# Side-chain changes in a minibinder against an MTTase N-terminal domain

The target is the MTTase N-terminal domain of tRNA-2-methylthio-N(6)-dimethylallyladenosine synthase from Desulforamulus reducens.

Target sequence: KLYLIQSFGCQMNERDAESLAGMLEDLGYCPTSAQEEADIILLNTCCVRETAESKVFGLLGRLRKLKVAKPDLILGVCGCMSQQEDAAKRIRRSFPFVDLIFGTHNIHELPRMIHQVQE

Starting binder sequence: MSREEIRELVERLGMRVLERLRPEDFDPFLPAFFYDYADYFEEDDFDLVARFAREIYERWVRENQ

Predicted complex (target, then binder):
Amino acid sequence: KLYLIQSFGCQMNERDAESLAGMLEDLGYCPTSAQEEADIILLNTCCVRETAESKVFGLLGRLRKLKVAKPDLILGVCGCMSQQEDAAKRIRRSFPFVDLIFGTHNIHELPRMIHQVQE
Amino acid sequence: MSREEIRELVERLGMRVLERLRPEDFDPFLPAFFYDYADYFEEDDFDLVARFAREIYERWVRENQ
Repeated sequence: KLYLIQSFGCQMNERDAESLAGMLEDLGYCPTSAQEEADIILLNTCCVRETAESKVFGLLGRLRKLKVAKPDLILGVCGCMSQQEDAAKRIRRSFPFVDLIFGTHNIHELPRMIHQVQE
Repeated sequence: MSREEIRELVERLGMRVLERLRPEDFDPFLPAFFYDYADYFEEDDFDLVARFAREIYERWVRENQ
């Protein structure tokens, strides 16, 4: 099983990316740099500006086709952008193929959330 | 693509999105644009694409008030 964590928005989310990576590796995932190889992709956001939000929307739009081609792919959006209720609602409404949407306060719940998606 | 080519493509594709929007859906324009057309652009251009798309949407809103 392979994972990819894409961090963007700000440098302050590096700690969260390390925590996410550690949890995924404890679950038996190994890192990859190729989106097409991943069994889980997490977009680790820090939405300080509208520019960061636009990059997330663009990447989600491109990942839509990958999710169609690979239905078992688990796709998540996390970080401070997803902590904002309005942003999380827009993502959920516009990109219904996203499996996980969680904020910085919920980062340690990742193993439980993956288990729930796989049920 | 050049900046001007990106602008022209965003204008053409953005108008297709606007033709589908209902008045009560004004908030979701940018996500809807990327949902349909993200593959037309390079990842490095997404910020510029979003800027042009926002300009087109704001103009459209003003013209339809």

Every structure and outcome here is a computed prediction, and none rests on a binding measurement.

## Helix 2 and the target surface around F57 and G58

The binder mutation F34I is predicted to be damaging. In the parent sequence, F34 on helix 2 lies against target F57 and G58, whereas the variant has no reliable placement. Glycine leaves the target's backbone exposed, and a flat ring probably covers it better than a shorter, β-branched isoleucine.

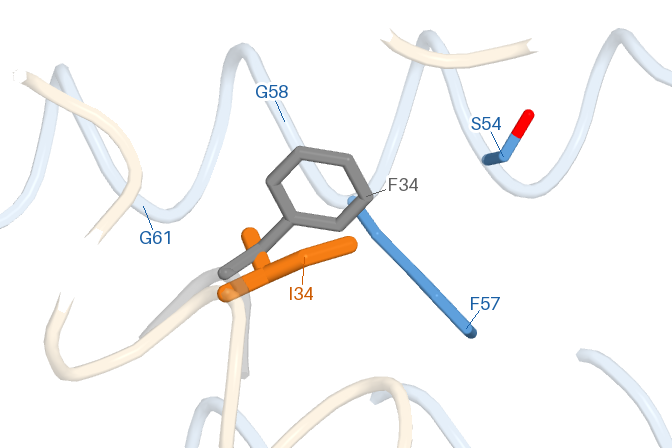
F34I near target S54, F57, G58 and G61, with the old side chain gray, the new one orange and target residues blue. These views use one predicted model apiece and draw its polar contacts as dashes; some don't hold up in repeat predictions, and the text doesn't count them.

A38Y is also predicted to be damaging. Binder A38 fits against target G58, G61 and R62, and with tyrosine the docking becomes uncertain. The two glycines let the helices approach closely, which likely leaves no room for a ring.

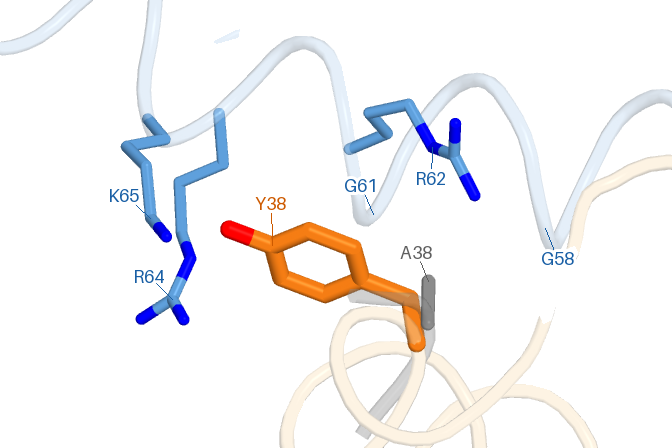
A38Y beside target G58, G61, R62, R64 and K65.

L30M is predicted to be tolerated, with no real change, so the parent sequence keeps leucine. Either binder side chain touches target F57, suggesting that both supply the nonpolar surface this contact needs.

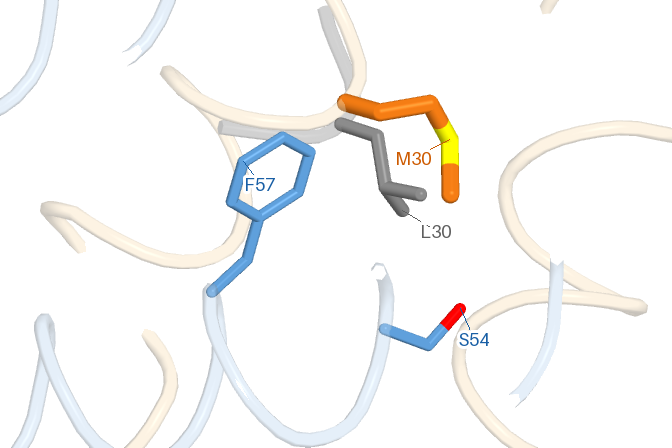
L30M with target S54 and F57.

For A38L, the predicted effect is damaging. Alanine's fit against target G58, G61 and R62 gives way to a poorly defined complex. Leucine is a good helix former, so bulk is the likelier problem.

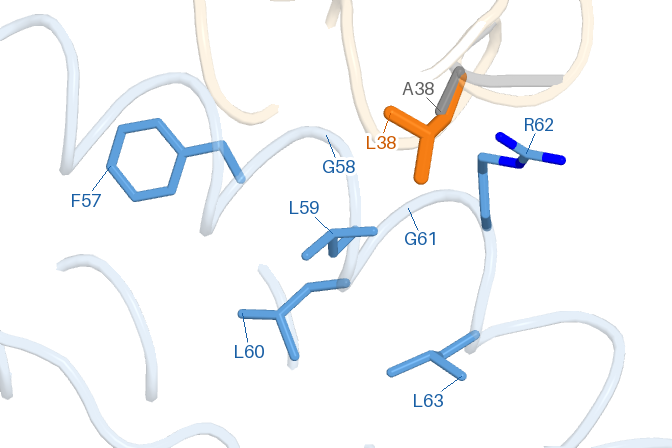
A38L overlaid on the parent pose, with target F57 through L63.

F34Y comes out as damaging in the prediction. The ring that covers target F57 and G58 is retained, yet the binder no longer docks convincingly. The added hydroxyl may be crowded, or buried without a hydrogen-bond partner.

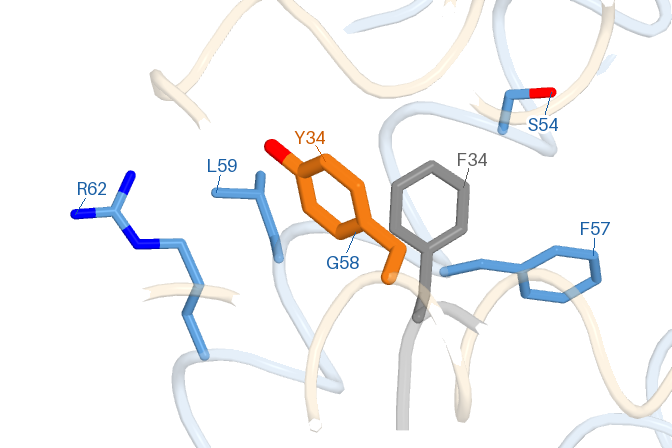
F34Y superimposed on the parent pose, near target S54, F57, G58, L59 and R62.

A38T is predicted to be damaging too. Even this modest enlargement opposite target G58, G61 and R62 leaves the binder's position in doubt. Threonine branches close to the backbone, where space seems scarce, and suits a helix less well than alanine.

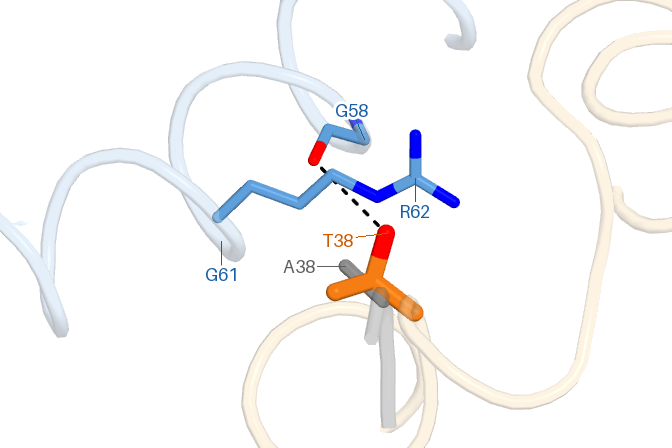
A38T opposite target G58, G61 and R62.

With A38R, the prediction is again damaging, and no dependable arrangement replaces the alanine's contacts. Arginine brings positive charge toward target R62, but the simplest reading of all four substitutions is that each is too large.

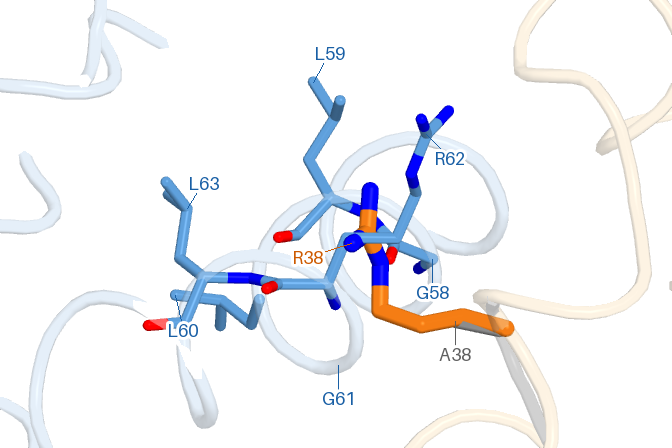
A38R laid onto the parent pose, with target G58 through L63.

F34M is predicted to be tolerated, leaving the design about level, and is not carried forward. Methionine keeps the contacts with target F57 and G58, while target S54 gains a contact with binder L30 and a hydrogen bond with binder D47. A flexible, unbranched, nonpolar chain can plausibly follow this surface in a way that isoleucine and tyrosine cannot.

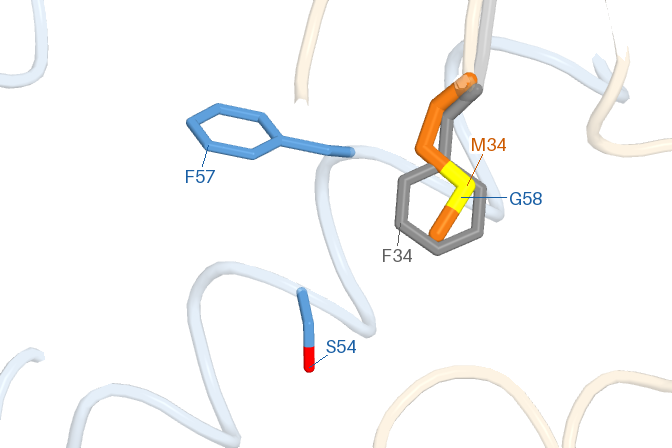
F34M alongside target S54, F57 and G58.

Y35D is predicted to be damaging. Binder Y35 rests against target R64, F95 and F97 and makes a backbone hydrogen bond with R64, but the aspartate variant cannot be placed with confidence. Any attraction to R64 probably fails to repay the loss of aromatic packing and the cost of a charge beside two phenylalanines.

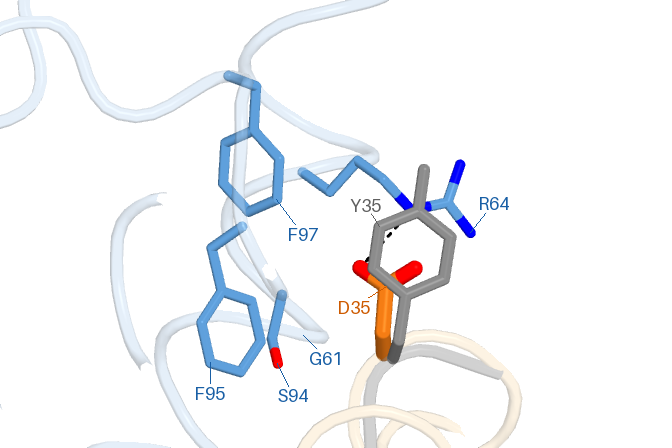
Y35D among target G61, R64, S94, F95 and F97.

## Helix 3 and the flanks of the helix 2 patch

The binder mutation Y57F is predicted to be advantageous and enters the parent sequence. Neither ring at this helix 3 position makes a lasting contact with the target, although binder D47 gains a hydrogen bond to target S54. Removing the hydroxyl might adjust the binder's own packing, but the contacts do not explain the gain: the same hydrogen bond appears with F34M without a net benefit.

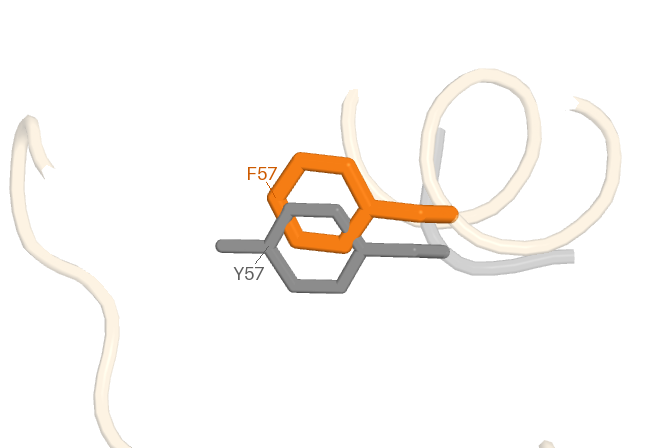
Binder Y57F, with no target residue near enough to draw.

D39Q is predicted to be tolerated but neutral, so aspartate stays. Binder D39, on helix 2, forms salt bridges with target R62 and K65. Glutamine gives up both while still leaning on K65, which suggests that these charge pairs add little, as is common where water competes for them.

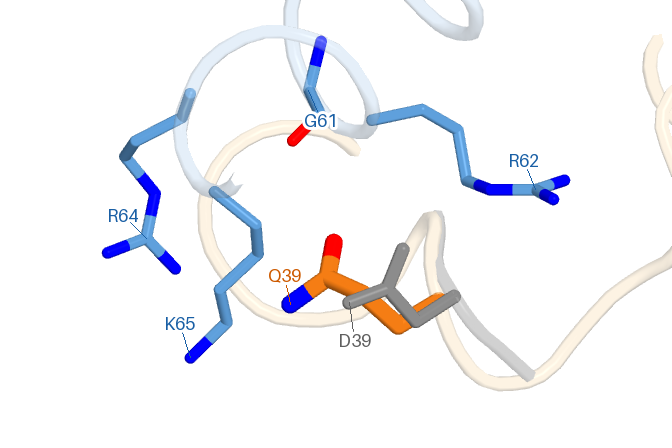
D39Q near target G61, R62, R64 and K65.

P31W is predicted to be severely damaging. Binder P31, also on helix 2, nestles against target F57 and F95, and with tryptophan no credible complex emerges. The rigid indole is probably too large for the space by those rings.

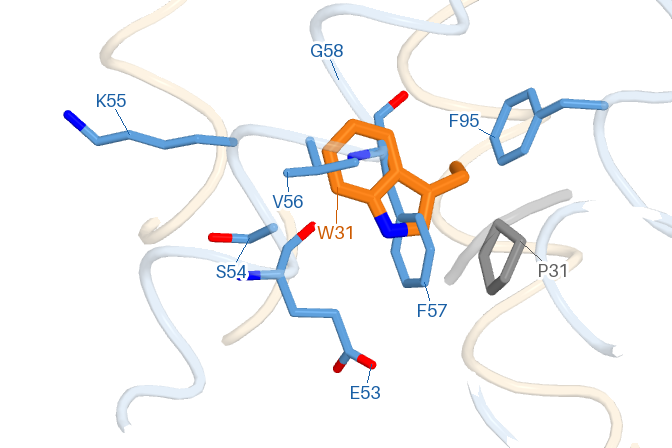
P31W overlaid on the parent pose, with target E53 through G58 and F95.

The prediction for R54M is that it is tolerated, with essentially no change, and the parent sequence keeps arginine. Binder R54 on helix 3 pairs with target E53, whereas methionine finds no steady partner; elsewhere, binder P31 picks up target S94. This salt bridge also looks dispensable.

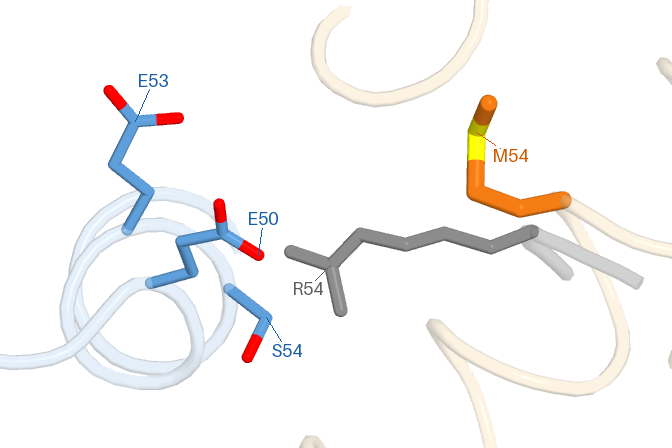
Binder R54M with target E50, E53 and S54.

F46H is strongly damaging in the prediction. Binder F46 reaches from helix 3 to target G58 and R62, and the histidine variant has no well-defined docking. A smaller, polar ring is likely a poor cover for the glycine backbone and the aliphatic part of the arginine.

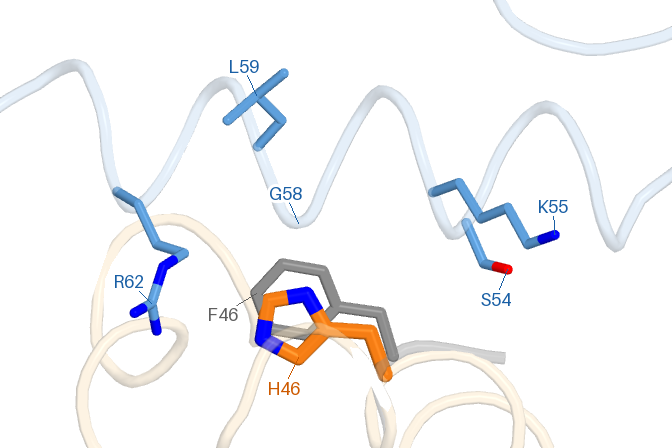
F46H facing target S54, K55, G58, L59 and R62.

## Binder positions facing target F95 and S54

P31M is predicted to be advantageous and joins Y57F in the parent sequence. Methionine keeps proline's contacts with target F57 and F95 and extends to R90 and S94. Its flexible chain seems to fill space that proline leaves open, and it may also regularize helix 2. The gain comes even though binder A38 loses target G58, binder D47 loses target T51, and binder D27 now sits near the like-charged target E53.

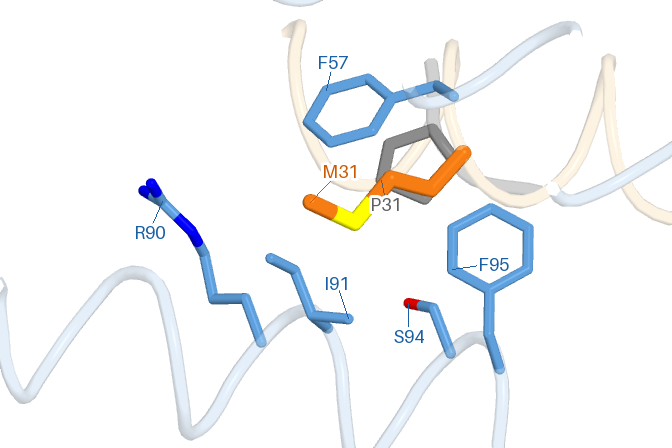
P31M among target F57, R90, I91, S94 and F95.

A50G is likewise predicted to be advantageous and is carried forward. Both alanine and glycine at this helix 3 position only graze target S54. Elsewhere, binder F34 gains contact with target S54 and binder F46 with target K55, while binder D47 loses its hydrogen bond to S54. Glycine usually costs helix stability, but removing the methyl group may let the two aromatic residues settle more fully onto the target.

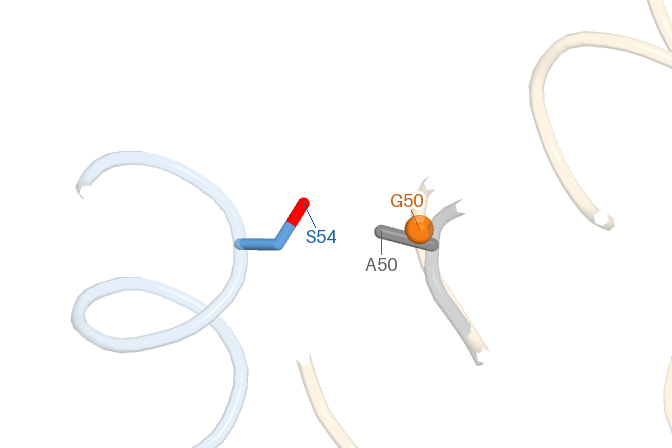
A50G next to target S54.

M31Y is predicted to be highly damaging, so methionine stays. The contacts of binder M31 with target F57, R90, S94 and F95 give way to an uncertain placement. Together with P31W, this suggests a site that accepts length in a flexible chain but cannot accommodate a broad, rigid ring.

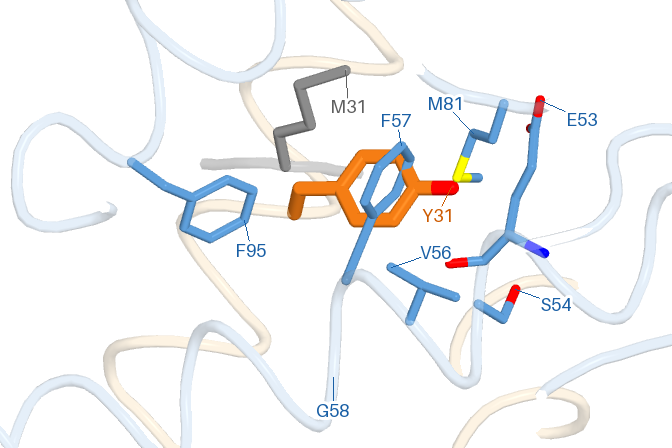
M31Y superimposed on the parent pose, near target E53, S54, V56, F57, G58, M81 and F95.

## The interface as a whole

The best design is P31M/A50G/Y57F. It is predicted to be far better than the starting binder, and its interface is modelled with confidence.

Final binder sequence: MSREEIRELVERLGMRVLERLRPEDFDPFLMAFFYDYADYFEEDDFDLVGRFAREIFERWVRENQ

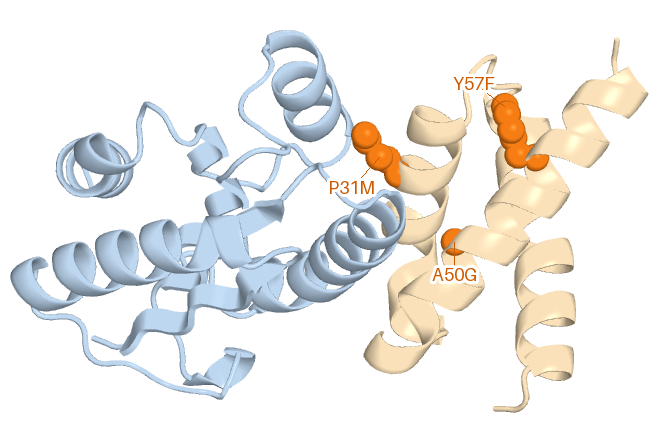
The final complex, with the target pale blue, the binder pale orange and the side chains of P31M/A50G/Y57F as orange spheres.

The predictions favor a close, nonpolar fit over the target helix bearing F57, G58 and G61, extending to the loop with F95 and F97. On the binder, that means phenylalanine or methionine at 34, phenylalanine at 46, tyrosine at 35, a small alanine at 38 and a flexible methionine at 31. Leucine and methionine serve about equally at 30. Glycine at 50 and phenylalanine at 57 are also favored, apparently through indirect effects. The salt bridges from binder D39 and R54 can be given up one residue at a time with little predicted cost, while those from binder E43 to target R62 and binder D47 to target K55 are untested.

The predictions argue against enlarging binder residue 38, placing isoleucine or tyrosine at 34, or putting aspartate at 35. They weigh most heavily against a bulky aromatic at 31 and against replacing the nonpolar ring at 46 with histidine.